# Designing a minibinder against a ThiS family protein

The site on this ThiS family protein, from unclassified Actinomycetota, posed a problem of mixed chemistry. Leucines, prolines and a tyrosine lay among arginines and loop backbone, so a binder had to cover nonpolar surface while leaving polar groups with partners or access to water.

Target sequence: MARKETPATEGGPRPTVTVGLPAALTSPDPARDIPCEAATVGEALRVAVNQAPRYAARIFYGRRLLVAVTLNGRLLPPDAALDTPLSDGDRVEVMLPVAGG

Starting binder, 91 residues: QYYYYLLKDQSPEEQKLFAEFMKVFEKAEDAKPLADFFKKNNIPIKPDEDDDEDEDAKELKNFMRGQAEWFKEDPKASKQALKSALAKLAQ

Predicted structure:
Amino acid sequence: MARKETPATEGGPRPTVTVGLPAALTSPDPARDIPCEAATVGEALRVAVNQAPRYAARIFYGRRLLVAVTLNGRLLPPDAALDTPLSDGDRVEVMLPVAGG
Amino acid sequence: QYYYYLLKDQSPEEQKLFAEFMKVFEKAEDAKPLADFFKKNNIPIKPDEDDDEDEDAKELKNFMRGQAEWFKEDPKASKQALKSALAKLAQ
């Protein structure tokens, strides 16, 4: 009898998460929360941009991320942020990088 | 200057176009110089997507359109945000 890890019960729909866009990014509009279904941070940001395309160029240039990202308050490393996996109820927030001067 | 890091895979013509955009963008006090830039370079405000234009050129133009639209709505916020993004990419 082999010991089995129970397969993840999330074989169905993608995680339901929230993408937070701060007022500094949505200006002059108020901050926005966008509910998304997505398996990774990168997918969540793309779903959010497709729902709110006016902010697309504020977040991305092509495939390149222009902003810093937190997952549940934890700052993600820039080179790995987009591939970070998500779970139901996660909160992905973007923030403008601190500029010098 | 920092544009090299953003556009490193773009053609020299695209890099030159963006550099010219940035000169106009940084000096602009209202939306008119940006609209003049798009008209001078035959970049319609709405994309004409039946062109045989490659994806890198479309990405650049859409990015510039988005920055100009943000500037029109909030010049200070858009300038600060683009400066911050380009400085981040230069690191």
């Amino acid at each position: 009898m082999a010991r089995k890890e129970t397969p993840a019960t999330e074989g169905g729909p993608r995680p339901t998460v929230t993408v937070g866009l701060p007022a500094a990014l949505t200006s002059p509009d108020p901050a926005r929360d966008i509910p998304c279904e997505a398996a990774t941070v990168g997918e969540a940001l793309r779903v959010a941009v497709n729902q709110a395309p006016r902010y697309a160029a504020r977040i991305f240039y092509g495939r390149r991320l222009l902003v810093a990202v937190t997952l549940n308050g934890r700052l993600l490393p820039p080179d790995a942020a987009l591939d970070t996996p998500l779970s139901d109820g996660d909160r992905v927030e973007v923030m403008l990088p601190v500029a010098g001067g | 200057q920092y544009y090299y890091y953003l556009l490193k895979d773009q053609s020299p013509e695209e890099q030159k176009l963006f550099a010219e955009f940035m000169k106009v963008f940084e000096k602009a006090e209202d939306a008119k110089p940006l609209a003049d830039f798009f008209k001078k370079n035959n970049i319609p405000i709405k994309p004409d997507e039946d062109d045989d234009e490659d994806e890198d050129a479309k990405e650049l133009k859409n990015f510039m359109r988005g920055q100009a639209e943000w500037f029109k709505e909030d010049p200070k916020a858009s300038k600060q945000a683009l400066k911050s993004a380009l400085a981040k990419l230069a690191q």

All structures and binding effects here were predicted by computation, and none was measured.

Residues belong to the binder unless marked as the target's. At the start, helix 4 made the broadest contact, helix 1 met target Tyr61 and Arg64, and helix 5 lay against target Leu66, Leu96 and Pro97. Each step was made on, and compared with, the current lead, initially the starting design.

## 1. Leu60Met+Asp74Asn

Predicted affinity fell with Leu60Met+Asp74Asn, and the pair was dropped. Methionine rested on target Tyr61 as leucine had, and asparagine kept the hydrogen bond to target Ser27. The unchanged contacts did not explain the loss, though removing a negative charge near an arginine-rich site may have mattered.

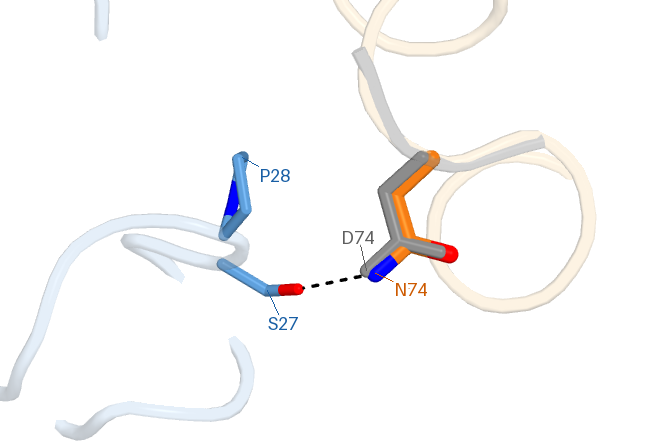
Asp74Asn is shown with the old side chain gray, the new one orange, and target Ser27 and Pro28 blue. Throughout, dashed lines are the polar contacts of just the one model drawn; the description keeps to bonds found in a majority of the models.

## 2. Phe63Tyr+Trp70Arg

Phe63Tyr+Trp70Arg was predicted to be strongly deleterious. Phe63 had nestled against target Ala57, Tyr61 and Leu66, while Trp70 had covered target Leu25 and Arg58 and hydrogen-bonded to the backbone of target Ser27. The variant could not be placed reliably. A hydroxyl in a nonpolar patch and a positive charge beside an arginine were both plausible costs.

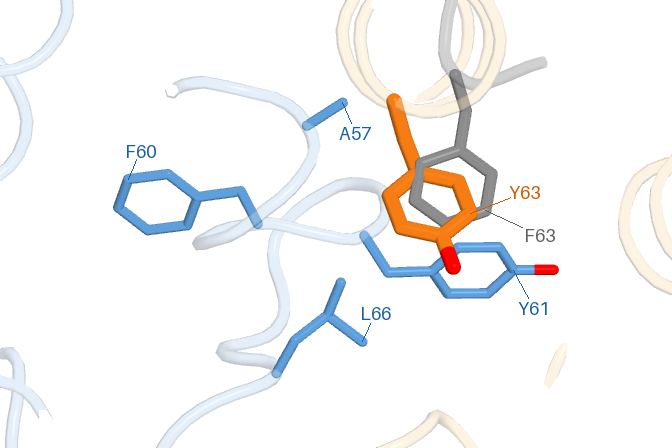
Phe63Tyr is shown with target Ala57, Phe60, Tyr61 and Leu66.

## 3. Gln80Ser+Ala81Leu

The predicted effect of Gln80Ser+Ala81Leu was negative. In helix 5, leucine kept alanine's contact with target Leu96 and also reached target Arg58. Ser80 grazed target Leu96, where glutamine had held no lasting contact. Extra contact was therefore not enough, perhaps because leucine crowded the arginine.

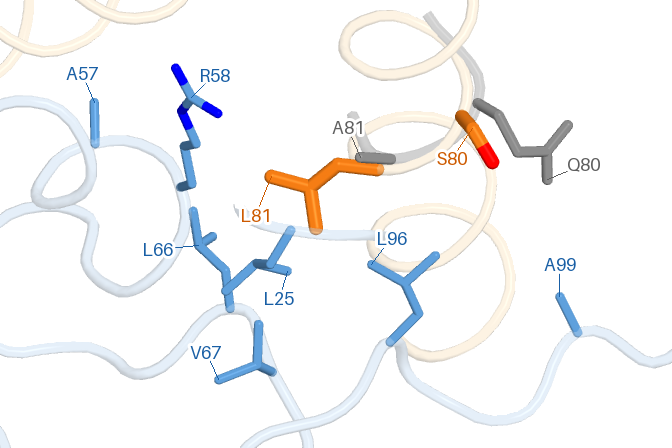
Gln80Ser+Ala81Leu appears among target residues including Arg58, Leu66 and Leu96.

## 4. Tyr5Trp+Phe63Val

With Tyr5Trp+Phe63Val, the design was far less likely to bind, by the model. Tyr5 had used its backbone to hydrogen-bond to target Arg64. No dependable arrangement emerged for the variant, but a short, branched valine probably could not fill the space of the Phe63 ring. The tryptophan's share could not be separated.

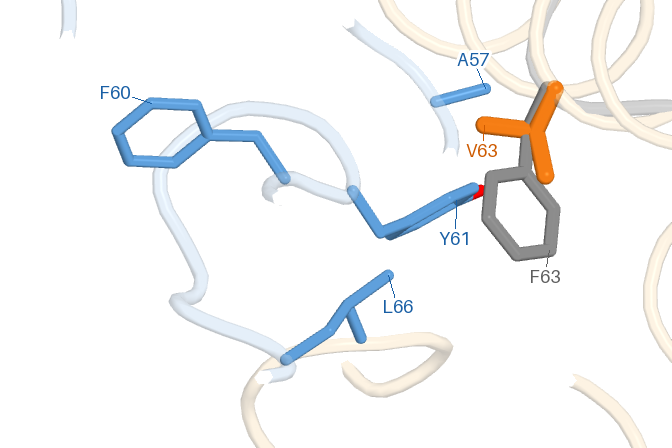
Phe63Val is laid onto the earlier design's pose, with target Ala57, Phe60, Tyr61 and Leu66.

## 5. Asn62Leu+Asp74Met

Asn62Leu+Asp74Met lowered predicted affinity sharply. Asn62 had only brushed target Ala57, whereas Asp74 had made a hydrogen bond to target Ser27 that methionine would replace poorly. That loss was a possible cause, although the variant's placement was too uncertain to check. The starting design remained the current lead.

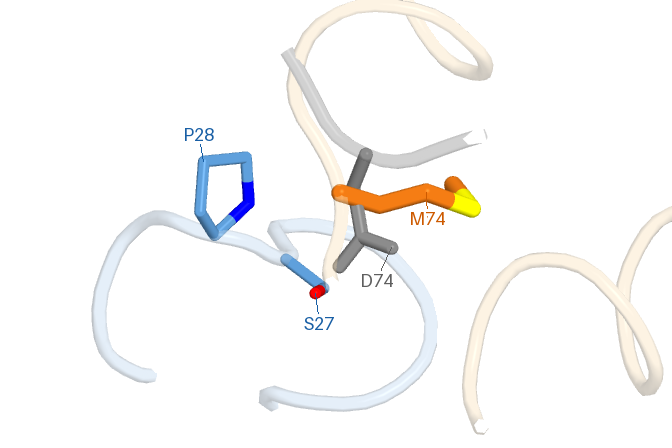
Asp74Met is drawn beside target Ser27 and Pro28.

## 6. Asp56Thr+Gly66Asn

Predicted affinity rose with Asp56Thr+Gly66Asn, which became the current lead. Gly66 had scarcely reached target Ala57, and asparagine supplied a side chain that sat against it. Position 56 stayed at the fringe of target Tyr61. Replacing glycine may have filled a gap and steadied helix 4, but neither edit was tested alone. The gain came even though Glu59 stopped packing against target Gly62 and Ala81 against target Leu96.

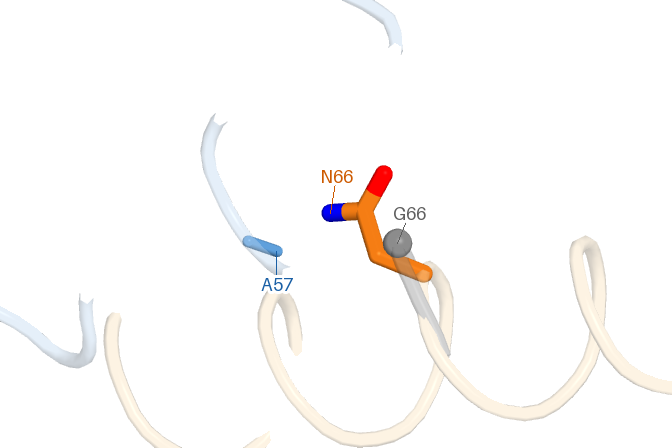
Gly66Asn is drawn beside target Ala57.

## 7. Ser84Asn+Lys88Arg

Ser84Asn+Lys88Arg was predicted to be deleterious and was not kept. Position 84 stayed against target Pro97. Lys88 lay on target Pro78 and Pro97 in the current lead; arginine left the former, met target Val67 and Ala68, and hydrogen-bonded to that valine's backbone. The new bond may not have repaid the cost of stripping water from a charged group.

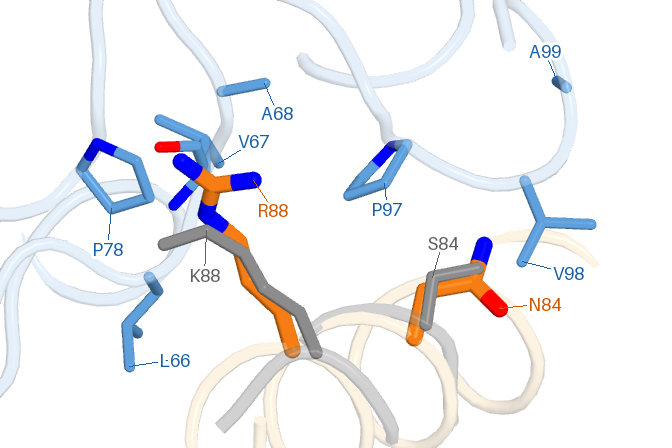
Ser84Asn+Lys88Arg is shown with target residues including Val67, Ala68, Pro78 and Pro97.

## 8. Gln10Val+Lys88Arg

For Gln10Val+Lys88Arg, predicted affinity was lower. Valine gave up glutamine's hydrogen bond to target Tyr61. Arg88 again bonded to the backbone of target Val67, while Ser84 exchanged packing against target Pro97 for a hydrogen bond to its backbone. The repeated loss cast suspicion on arginine, though the missing Gln10 bond offered another explanation.

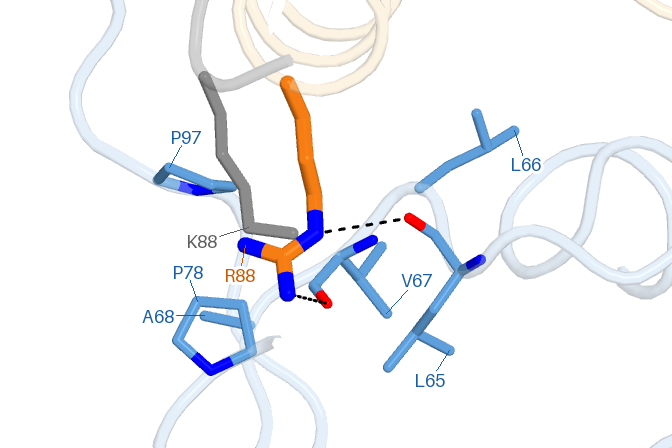
Lys88Arg appears with target residues including Leu66, Val67 and Ala68.

## 9. Met64Phe+Lys88Val

Met64Phe+Lys88Val was predicted to be neutral, so the current lead stood. Neither residue at position 64 engaged the target steadily. Val88 settled against target Leu66, Val67 and Pro97, and nearby Ser84, Leu89 and Gln91 gained contacts. Meanwhile Tyr5, Leu6 and Glu59 lost contacts along the target's Tyr61 loop, so gains in one region may have offset losses in another.

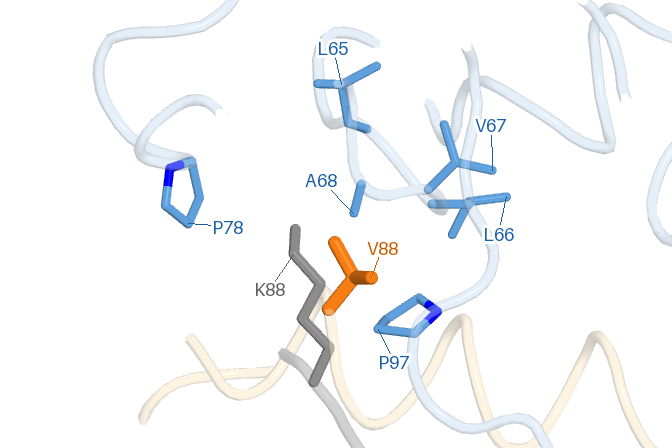
Lys88Val is shown among target residues including Leu66, Val67 and Pro97.

## 10. Leu60Tyr+Gln91Leu

Leu60Tyr+Gln91Leu had a large negative predicted effect. Leu60 only skimmed target Tyr61 in the current lead, and tyrosine lay more fully against it; position 91 had no stable partner either way. Glu59 regained packing against target Gly62, but Tyr5 lost its backbone bond to target Arg64. The bulkier ring may have disturbed the fit along this loop, though these shifts hardly explained the size of the drop.

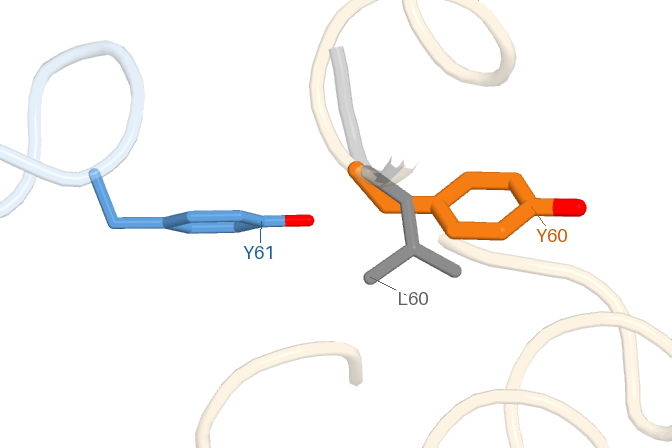
Leu60Tyr is drawn beside target Tyr61.

## 11. Phe63Tyr+Leu89Ser

Predicted affinity fell steeply with Phe63Tyr+Leu89Ser. Tyr63 retained target Tyr61 and Leu66 but lost target Ala57, whose backbone also lost its bond from Gln67. Leu7 slipped off target Tyr61, and Ser89 gave up leucine's faint contact with target Leu65 and Leu66. Together with step 2, this suggested that the patch accommodated an added hydroxyl poorly.

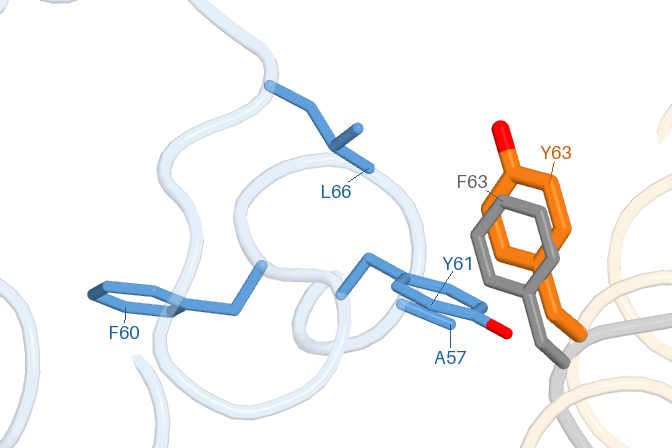
Phe63Tyr appears with target Ala57, Phe60, Tyr61 and Leu66.

## 12. Lys8Glu+Leu89Phe

Lys8Glu+Leu89Phe left predicted affinity about unchanged and was not adopted. Glutamate removed a like charge near target Arg64 but formed no salt bridge, and Phe89 only grazed target Arg64, Leu65 and Leu66. Leu6 gained packing as Tyr5 lost its backbone bond. Both edited positions seemed too peripheral to offer much.

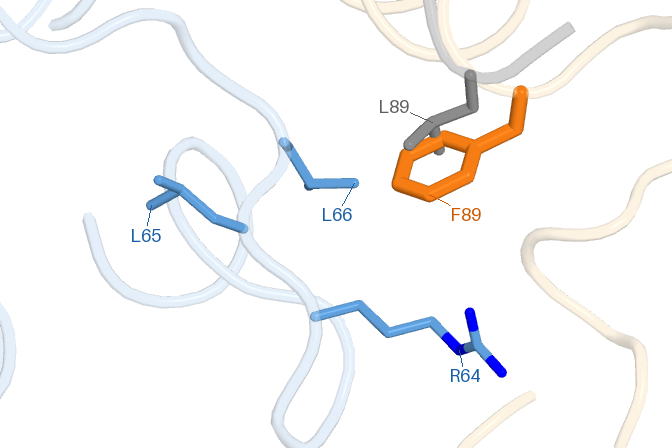
Leu89Phe is shown with target Arg64, Leu65 and Leu66.

## 13. Glu59Lys+Gln80Met

The predicted effect of Glu59Lys+Gln80Met was neutral, and the current lead was retained. Lysine stayed against target Tyr61 but lost glutamate's hydrogen bond to the backbone of target Gly62. Methionine turned a glancing contact with target Leu96 into a fuller one. Either the changes cancelled or neither mattered much.

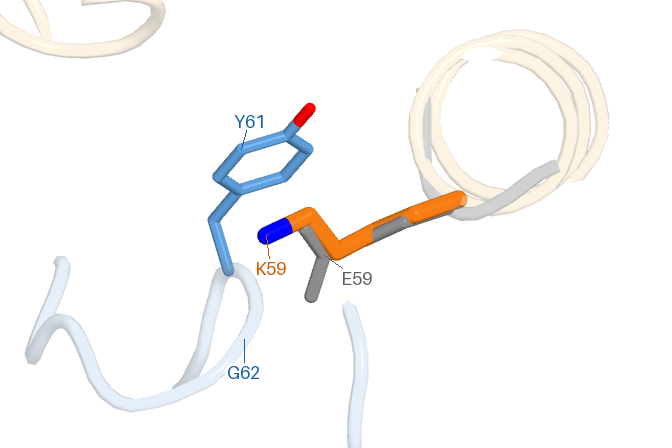
Glu59Lys is drawn with target Tyr61 and Gly62.

## 14. Glu73Val+Lys88His

Glu73Val+Lys88His made the design much less likely to bind, by the model. Valine preserved contact with target Pro28 but could not replace the salt bridges from Glu73 to target Arg54 and Arg58. Histidine met the same target prolines as lysine, so the lost charge pairing was the likelier cause.

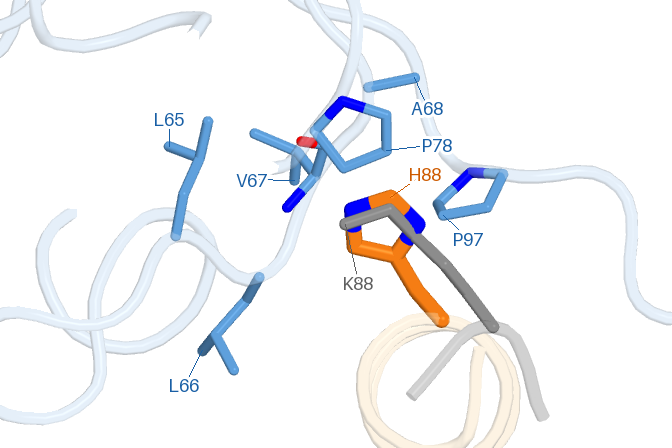
Lys88His appears with target residues including Pro78 and Pro97.

## 15. Leu6Tyr+Phe63Leu

Predicted affinity was far lower for Leu6Tyr+Phe63Leu. Both original side chains had leaned on target Tyr61, and the variant gave no trustworthy complex. Leucine kept position 63 nonpolar, which hinted that the flat ring itself mattered, although the larger residue at position 6 could also have interfered.

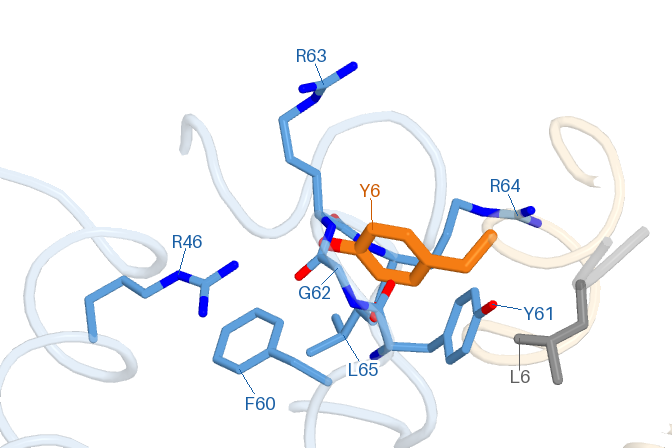
Leu6Tyr is laid onto the earlier design's pose, with target residues including Tyr61, Gly62 and Arg64.

## 16. Leu7Val+Lys88Ala

Leu7Val+Lys88Ala was predicted to be beneficial and became the current lead. Val7 only brushed target Tyr61 and Arg64, while Gln10 now lay against the tyrosine that Leu7 had contacted. Ala88 kept target Pro97 and released target Pro78. Alanine may have favored the helix and spared a flexible, charged chain from confinement, and valine may have made room for Gln10; their contributions were not separated.

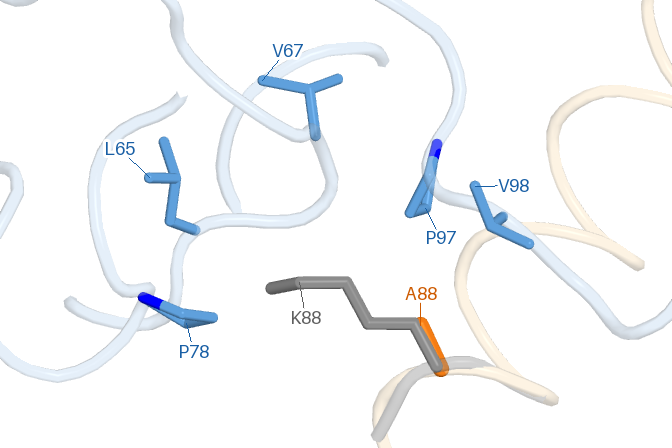
Lys88Ala is shown with target residues including Val67, Pro78 and Pro97.

## 17. Val7Ala+Leu60Arg

With Val7Ala+Leu60Arg, the predicted effect was strongly negative. Ala7 no longer reached target Tyr61, and Gln10 lost its packing there. Arg60 skimmed that ring as leucine had, but brought a positive charge without a salt-bridge partner. Thinner nonpolar cover around the tyrosine was a plausible cause.

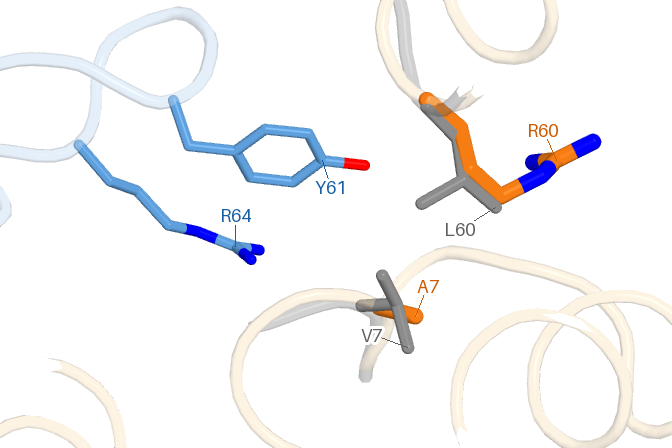
Val7Ala+Leu60Arg is drawn with target Tyr61 and Arg64.

## 18. Leu60Met+Gln80Trp

Leu60Met+Gln80Trp reduced predicted affinity and was set aside. Methionine made fuller contact with target Tyr61, and tryptophan lay on target Leu96 as Gln80 did in the current lead. Glu59, however, lost both its contact with target Tyr61 and its bond to the backbone of target Gly62, suggesting that packing at position 60 came at a neighbor's expense.

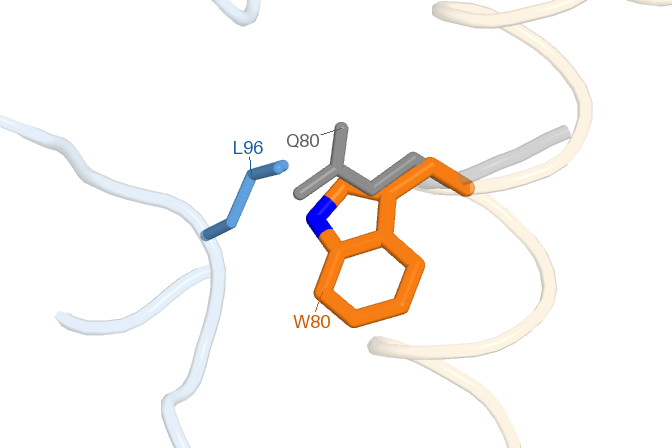
Gln80Trp is drawn beside target Leu96.

## The resulting design and what the target favors

The best design came from step 16 and carried Leu7Val+Asp56Thr+Gly66Asn+Lys88Ala. Its predicted affinity was far higher than the starting design's, and its interface was modelled with confidence.

Final sequence: QYYYYLVKDQSPEEQKLFAEFMKVFEKAEDAKPLADFFKKNNIPIKPDEDDDEDETAKELKNFMRNQAEWFKEDPKASKQALKSALAALAQ

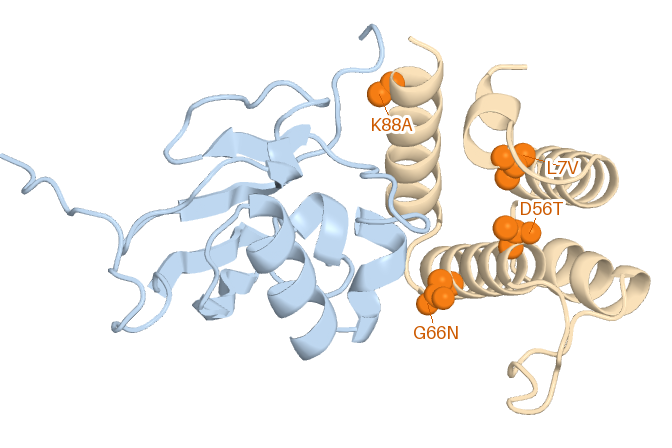
The final complex is shown with the target pale blue, the binder pale orange, and side chains that differ from the start as orange spheres.

Because edits came in pairs, preferences at single positions remained inferences. The predictions favored an interface centered on helix 4: a phenyl ring at position 63 against target Ala57, Tyr61 and Leu66, tryptophan at 70 over target Leu25 and Arg58, and an acid at 73 paired with target Arg54 and Arg58. Around these, they favored keeping polar side chains that hydrogen-bonded to the target: Gln10 to target Tyr61, Gln67 to the backbone of target Ala57, and Asp74 to target Ser27. The backbone of helix 1 held target Arg64.

The predicted gains came with modest side chains: asparagine at 66 together with threonine at 56, and alanine at 88 together with valine at 7. The predictions disfavored every pair that replaced Phe63 or Leu60, removed the acid at 73 or 74, or placed arginine at 70 or 88. Overall, they favored preserving the aromatic and acidic center over adding bulk at its edges.